Nanobody variants against ribosomal protein L18e

The target is the archaeal 50S ribosomal protein L18e.

Target sequence: MTLEHKNERLKELISSLKKQSLEQKTGLWKRIALELERPTRQHRVVNLSKIEHNVKDNDVIIVPGKVLSGGQLTKKVTIYAYQYSKSVADKLNGNVMDIEDAMKKYPNGKNLKIIG

Starting nanobody sequence: QVQLVESGGGLVQAGGSLRLSCAASGRDVYLKYSGWFRQAPGKEREIVGAINELSGKTYYADSVRGRVTISRDYAQNTVYLQMNSLKPEDTAVYYCAASRKFIPRSRFIPERFDYWGQGTQVTVSS

Structure prediction before any mutation:
């Protein structure tokens, strides 16, 4: 995906997050939008080990940035992220998804935890 | 796993209208794009239009711009293609397609779509 295509997705995601924050009258989506509006080099980068140490079984989390495969994740957790490596998807047997998927499944963002 | 089923195809006179439906089913149907392709005899499958499932933004091929509209019923998990002012050149098998991944506007090509319906025939008589 070229730089122009990456910027296109990011702009649409940010716009959608802000819209959903207003529609659902909740701050979670706006907070994520603000994190993603930061310059790309300032986006959160989170290894699996950081997730492991900050979650409990059955948590649903959102990373407003990139997830990397460093370390181990033994807890049963659902992860949504802006970006994640192929090795993360492989380690989690595909149990990592895009933020857009979280927005559809959890419209008001209740009980979602931001890690990063 | 997502299953897509098209309906609404048939025979229509030139200048007429037709609405195609695409019902999606399957576990956790979280699609990022839905779209319509068509394939005339002897030709390659081509984009008709697509909709971003989250934002509702639409894209239409130049050959059909102004004559078609894509809409979405989230409650019934159905995508519609309304076609107006039909021409004999619109005769084709129409396929609905869906993707779980972001697709740049310049890249609405068959290889970017993960799920496909079986197709429905549209025939526009002169």
């Amino acid at each position: 995906m070229t730089l122009e295509h990456k910027n296109e997705r990011l702009k649409e995601l940010i716009s959608s997050l802000k819209k959903q924050s207003l529609e659902q009258k909740t701050g979670l989506w706006k907070r994520i939008a603000l994190e993603l509006e930061r310059p790309t080099r300032q986006h959160r980068v989170v290894n699996l080990s950081k997730i492991e140490h900050n979650v409990k079984d059955n948590d649903v989390i959102i990373v407003p940035g990139k997830v990397l495969s460093g370390g181990q994740l033994t807890k049963k957790v659902t992860i949504y992220a802006y970006q994640y490596s192929k090795s993360v998807a492989d380690k989690l047997n595909g149990n990592v998804m895009d933020i857009e998927d979280a927005m559809k499944k959890y419209p008001n963002g209740k009980n979602l935890k931001i890690i990063g | 796993q997502v299953q897509l089923v098209e309906s609404g195809g048939g025979l229509v006179q030139a200048g007429g209208s037709l609405r195609l439906s695409c019902a999606a089913s399957g576990r956790d149907v979280y699609l990022k794009y839905s779209g319509w392709f068509r394939q005339a005899p002897g030709k390659e499958r081509e984009i008709v239009g697509a909709i971003n499932e989250l934002s509702g933004k639409t894209y239409y091929a130049d050959s059909v711009r102004g004559r078609v509209t894509i809409s979405r019923d989230y409650a019934q998990n159905t995508v519609y293609l309304q076609m107006n002012s039909l021409k004999p050149e619109d005769t084709a098998v129409y396929y609905c397609a869906a993707s779980r991944k972001f697709i740049p506007r310049s890249r609405f090509i068959p290889e970017r779509f993960d799920y496909w319906g079986q197709g429905t025939q549209v025939t526009v008589s002169s």

All structures and outcomes here are computed predictions, and none has been confirmed by experiment.

1. How does the starting nanobody respond to Asp28Asn and Tyr30Phe in its CDR1 loop? Result: Predicted binding is essentially unchanged, so the starting design remains the running best. Position 28 makes no lasting contact in either form. Phe30 rests against target Lys104 and Lys105, as tyrosine does, and also reaches Asp101, suggesting that the hydroxyl is dispensable.

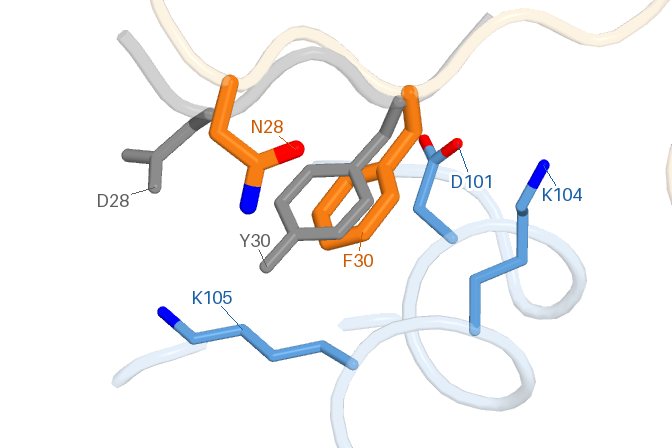
Tyr30Phe and Asp28Asn with target Asp101, Lys104 and Lys105, showing old side chains in gray, new ones in orange and target residues in blue. Throughout, dashed lines are the polar contacts of just the one model drawn; the description keeps to bonds found in a majority of the models.

2. What follows from Glu53Gln and Ser55Phe in CDR2, with Pro104Phe and Arg105Val in CDR3? Result: Predicted binding is far weaker. The variant cannot be placed reliably on the target. In the running best, Pro104 lies against target His5 and Arg105 forms a salt bridge with target Glu8, which valine cannot do. Those losses may matter, but no substitution is isolated.

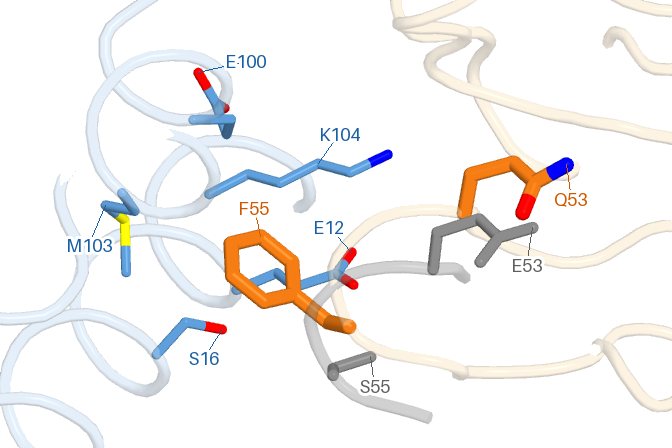
Ser55Phe and Glu53Gln with target Glu12, Ser16, Glu100, Met103 and Lys104.

3. What do Tyr30Phe and Leu31Asn in CDR1 do alongside Phe102Leu and Arg105Leu in CDR3? Result: The variant underperforms severely in silico. Its position on the target is uncertain. It gives up the ring that covers target Met1, Glu8 and Arg9, along with the charge that pairs with Glu8, and either could contribute. Binder Leu31 hydrogen-bonds to target Lys104 through its backbone, so that side-chain change is harder to interpret.

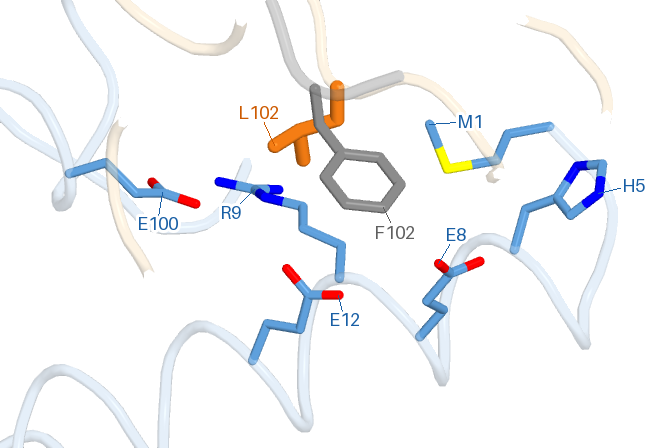
Phe102Leu, overlaid on the earlier design's pose, with target Met1, Glu8 and Arg9.

4. How does a variant with Lys32Asn, Leu54Glu, Phe102Trp and Pro104Tyr, spanning all three CDRs, fare? Result: Predicted binding is greatly reduced. No dependable complex emerges, leaving only the old contacts as clues. Asn32 cannot keep the lysine's salt bridges to target Asp98 and Asp101. Glu54 puts a negative charge where leucine nestles against target Ser16, Glu100 and Met103, plausibly repelling Glu100.

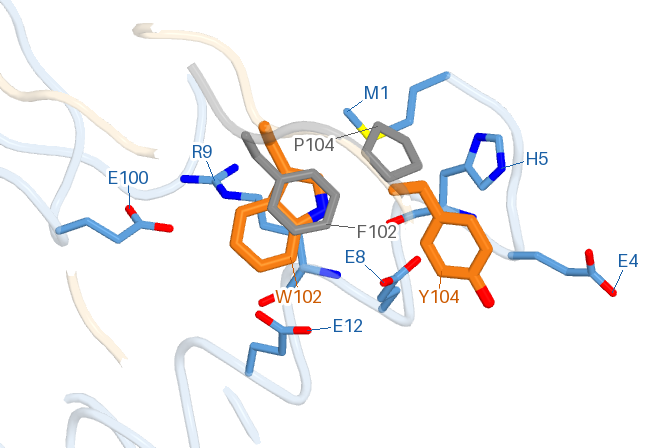
Pro104Tyr and Phe102Trp, overlaid on the earlier design's pose, with target His5, Glu8, Arg9 and Glu12.

5. What is the effect of Tyr33Asn in CDR1 with Asn52Arg in CDR2? Result: Predicted binding is far stronger, and this variant becomes the running best. Asn52 hydrogen-bonds to target Glu12, whereas the longer, positive Arg52 lies along Glu12 and forms salt bridges with it and Glu8, one helical turn away. Binder Phe102 also gains contact with target Glu12, while position 33 loses only a glancing touch. Charge pairing is the likely explanation, although the substitutions are not tested separately.

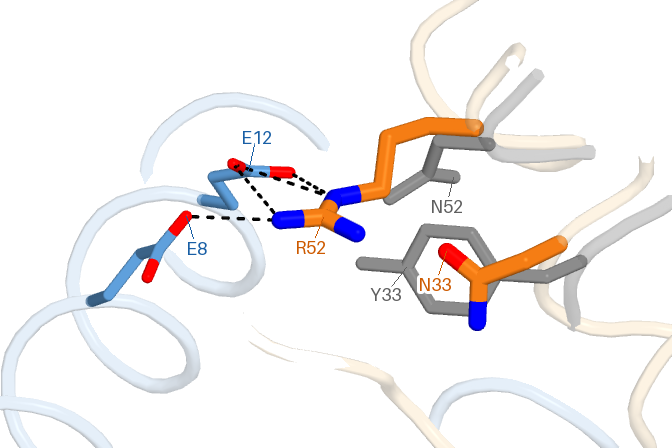
Asn52Arg and Tyr33Asn with target Glu8 and Glu12.

6. What happens on adding Tyr30Asn, Phe102Tyr, Pro104Ser and Ser106Gly? Result: The set is predicted to destabilize the complex. Asn30 keeps target Asp101 but loses Lys104 and Lys105, whose long carbon chains offer a surface for a ring. In CDR3, the proline's packing and the serine's hydrogen bond at target His5 disappear. Tyr102 retains the phenylalanine's partners, so the other changes seem likelier causes.

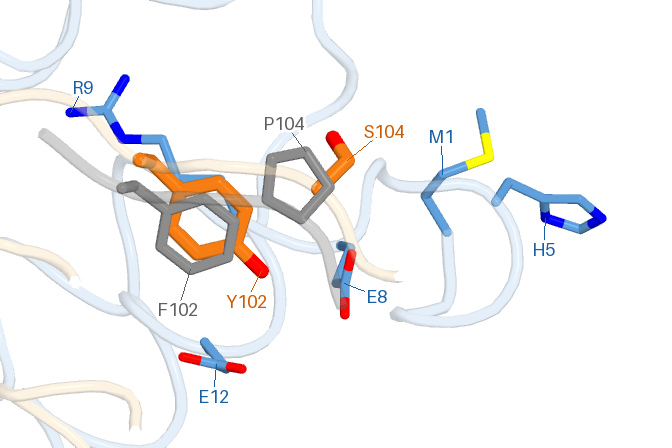
Phe102Tyr and Pro104Ser with target His5, Glu8, Arg9 and Glu12.

7. How do Tyr30Gly and Arg52Ser compare with the running best? Result: Predicted binding is weaker. Gly30 only grazes target Asp101 and leaves the target lysines. Ser52 hydrogen-bonds to target Glu12 but has no charge for salt bridges. Binder Ser55 picks up a hydrogen bond to that glutamate as binder Tyr59 loses its own, an exchange that apparently cannot make up for the missing ring and charge.

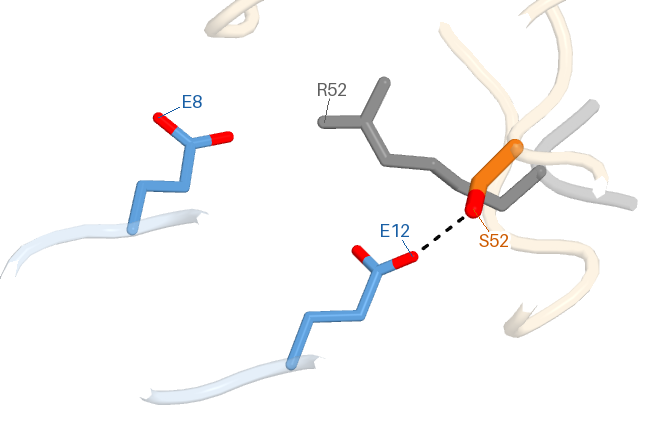
Arg52Ser with target Glu8 and Glu12.

8. What comes of the neighboring CDR2 substitutions Arg52Gly and Glu53Gln? Result: The pair is expected to reduce affinity. Gly52 forfeits the salt bridges to target Glu8 and Glu12, and Gln53 loses the bridge that Glu53 makes to target Lys104 in the running best. New hydrogen bonds from binder Ser55 and Asn77 seem insufficient to replace these charge pairs.

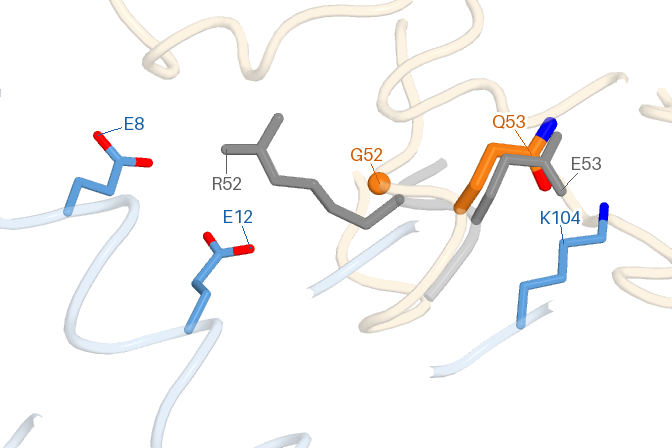
Arg52Gly and Glu53Gln with target Glu8, Glu12 and Lys104.

9. What do Tyr30His in CDR1 and Arg107Phe in CDR3 do? Result: This variant underperforms in silico. Phe107 sits against target His5 just as arginine does. The smaller, more polar His30 keeps target Asp101 but loses Lys104 and Lys105. The contacts point toward position 30, though removing a positive charge at 107 could also matter.

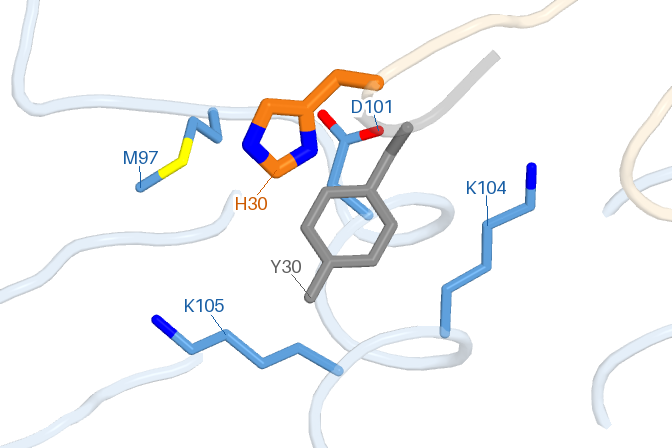
Tyr30His with target Met97, Asp101, Lys104 and Lys105.

10. How does the complex respond to Leu31Val, Tyr59Val, Arg105Gly and Ser106Asn? Result: Predicted binding is reduced. Val59 in CDR2 lacks the hydroxyl to bond with target Glu12, and Asn106 drops the hydrogen bond to target His5. Binder Arg52 also loses its packing against target Glu12. Gly105 preserves the backbone hydrogen bond to target Glu8, although glycine may loosen the loop.

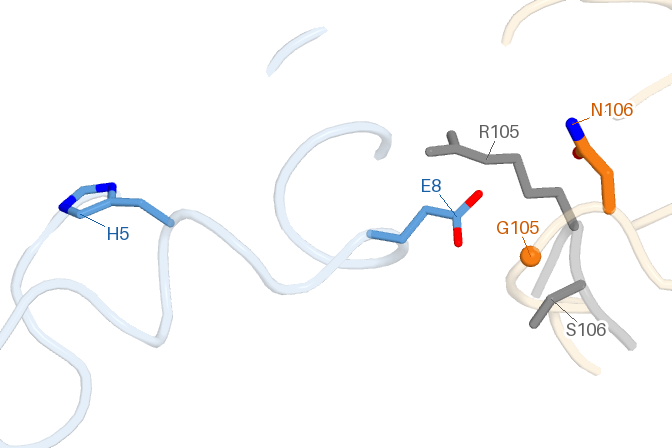
Arg105Gly and Ser106Asn with target His5 and Glu8.

11. What is the outcome of Arg52Asn with Ser55Thr in CDR2? Result: Predicted binding is much weaker. The variant has no reliable placement. Ser55 only brushes the target, so losing the arginine's salt bridges to target Glu8 and Glu12 is the likelier cause. The contacts do not explain why the drop exceeds those of the variants with serine or glycine at 52.

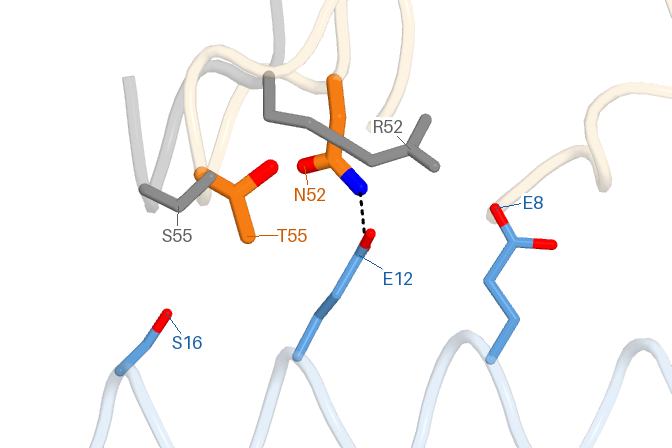
Arg52Asn and Ser55Thr with target Glu8, Glu12 and Ser16.

12. What happens with Glu53Asp, Leu54Ile, Ser55Phe and Arg107Lys? Result: Together they are predicted to destabilize the complex. The shorter Asp53 no longer bridges to target Lys104, and the differently branched Ile54 loses target Ser16 and Met103. Phe55 spreads across target Glu12, Leu13, Ser16, Glu100 and Met103, while Lys107 stays on target His5. Binder Tyr30 and Arg52 lose some packing, so the bulky new ring may gain its contacts at the expense of other residues.

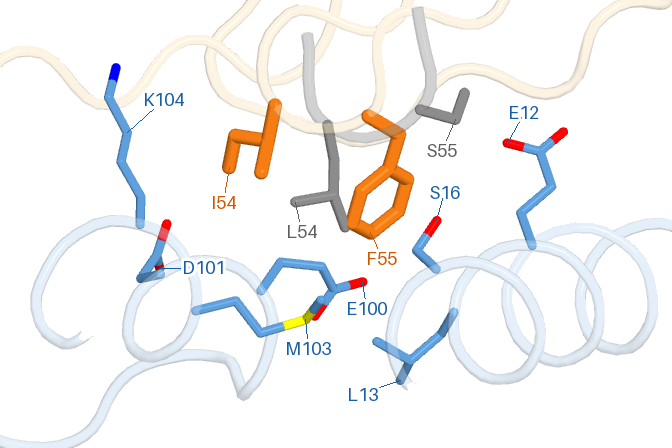
Leu54Ile and Ser55Phe with target Glu12, Leu13, Ser16, Glu100, Met103 and Lys104.

13. How do Pro104Arg and Arg105Tyr in CDR3 fare? Result: The variant underperforms by a wide margin in silico. Arg104 leaves target His5 and only skims Glu8. Tyr105 keeps the backbone bond to target Glu8, leans against it and adds a hydrogen bond to Glu12, while binder Tyr59 loses its bond there. These changes hardly account for so large a drop, and the loss of proline's rigidity may contribute.

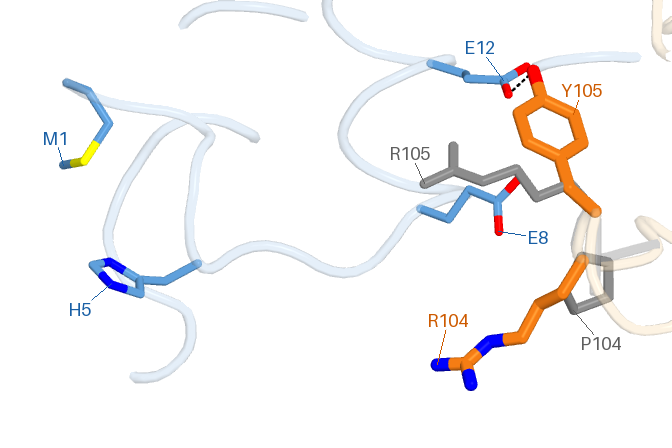
Arg105Tyr and Pro104Arg with target His5, Glu8 and Glu12.

14. What follows from combining Tyr30Phe, Glu53Gln, Ser55Thr and Phe102Trp? Result: The combination is expected to enhance affinity and becomes the running best. Trp102 keeps the packing against target Glu8, Arg9 and Glu12 and adds a hydrogen bond to Glu12, which suits its indole NH. Phe30 settles against target Glu100 and Lys104, and binder framework residue Tyr74 gains packing and a backbone hydrogen bond with that lysine. Gln53 gives up the salt bridge to target Lys104, and Thr55 stays peripheral. Trp102 and the Tyr74 contacts are plausible sources of the gain, but no single substitution can be credited.

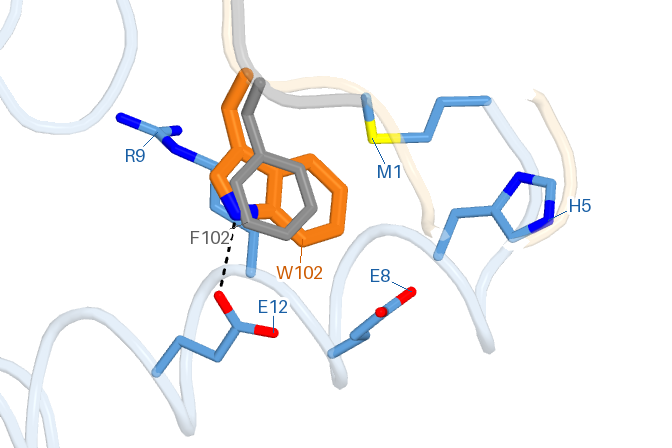
Phe102Trp with target Glu8, Arg9 and Glu12.

15. What is the effect of adding Lys32Tyr in CDR1 and Pro104Ser in CDR3? Result: Predicted binding is weaker. Tyr32 hydrogen-bonds to target Arg9, Asp98 and Glu100 but sacrifices the salt bridges to Asp98 and Asp101, and Ser104 lets go of target His5. A neutral ring may suit this acidic patch less well, even though binder Arg100 now pairs with target Asp101. The missing proline could equally be responsible.

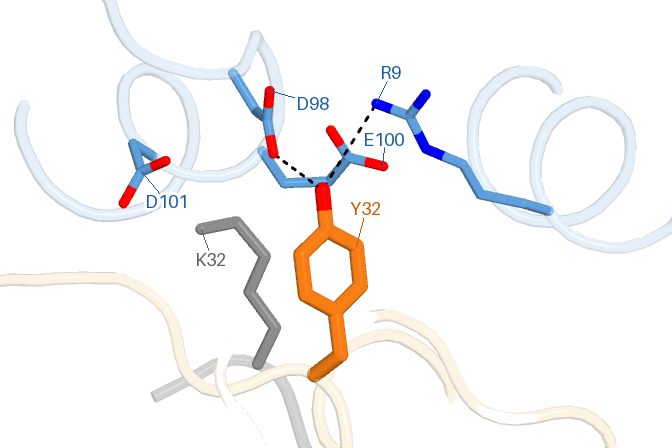
Lys32Tyr with target Arg9, Asp98, Glu100 and Asp101.

16. How does a variant with Phe30Arg, Lys101Arg, Trp102Tyr and Arg105Tyr compare? Result: It underperforms the running best in silico. Arg30 gains a salt bridge to target Asp101 but leaves Glu100 and Lys104. Binder Arg101, though still positive, loses the lysine's hydrogen bond to target Tyr84 and salt bridge to Asp98. Tyr102 bonds to target Glu8 and loses Glu12, which binder Tyr105 now contacts. Side-chain shape appears to matter as well as charge.

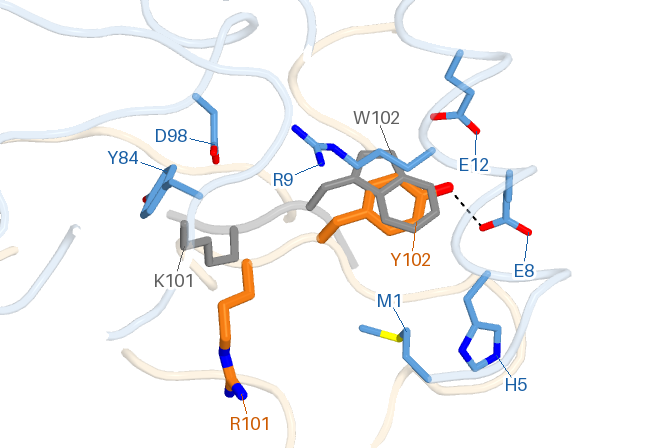
Trp102Tyr and Lys101Arg with target Glu8, Arg9, Glu12, Tyr84 and Asp98.

The best design overall is variant 14, which carries Tyr30Phe, Tyr33Asn, Asn52Arg, Glu53Gln, Ser55Thr and Phe102Trp. Its modelled interface is confident, and its predicted binding is far stronger than that of the starting design.

Final sequence: QVQLVESGGGLVQAGGSLRLSCAASGRDVFLKNSGWFRQAPGKEREIVGAIRQLTGKTYYADSVRGRVTISRDYAQNTVYLQMNSLKPEDTAVYYCAASRKWIPRSRFIPERFDYWGQGTQVTVSS

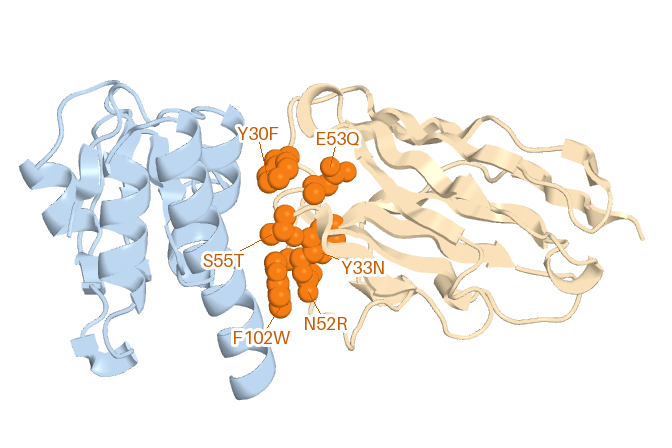
The whole final complex, with the target in pale blue, the binder in pale orange and side chains that differ from the start as orange spheres.

The predictions favor a binder that meets this target's acidic patches with well-placed positive side chains: Arg52 for target Glu8 and Glu12, Lys32 for target Asp98 and Asp101, and Lys101 for target Asp98 and nearby Tyr84. They also favor a large aromatic at 102, tryptophan in the best design, over target Glu8, Arg9 and Glu12. Phenylalanine or tyrosine at 30 suits target Lys104, and Leu54 fits against target Ser16 and Met103. Binder Pro104, Ser106 and Arg107 hold target His5, while the backbone of binder Arg105 bonds to target Glu8.

Because the substitutions come in groups, advice on any one position is an inference. The predictions disfavor neutral residues at 32 or 52, small or strongly polar residues at 30, a negative charge at 54, and replacement of Pro104 or Ser106. They also caution against accepting new contacts, such as those of a bulky ring at 55, without checking what is lost nearby.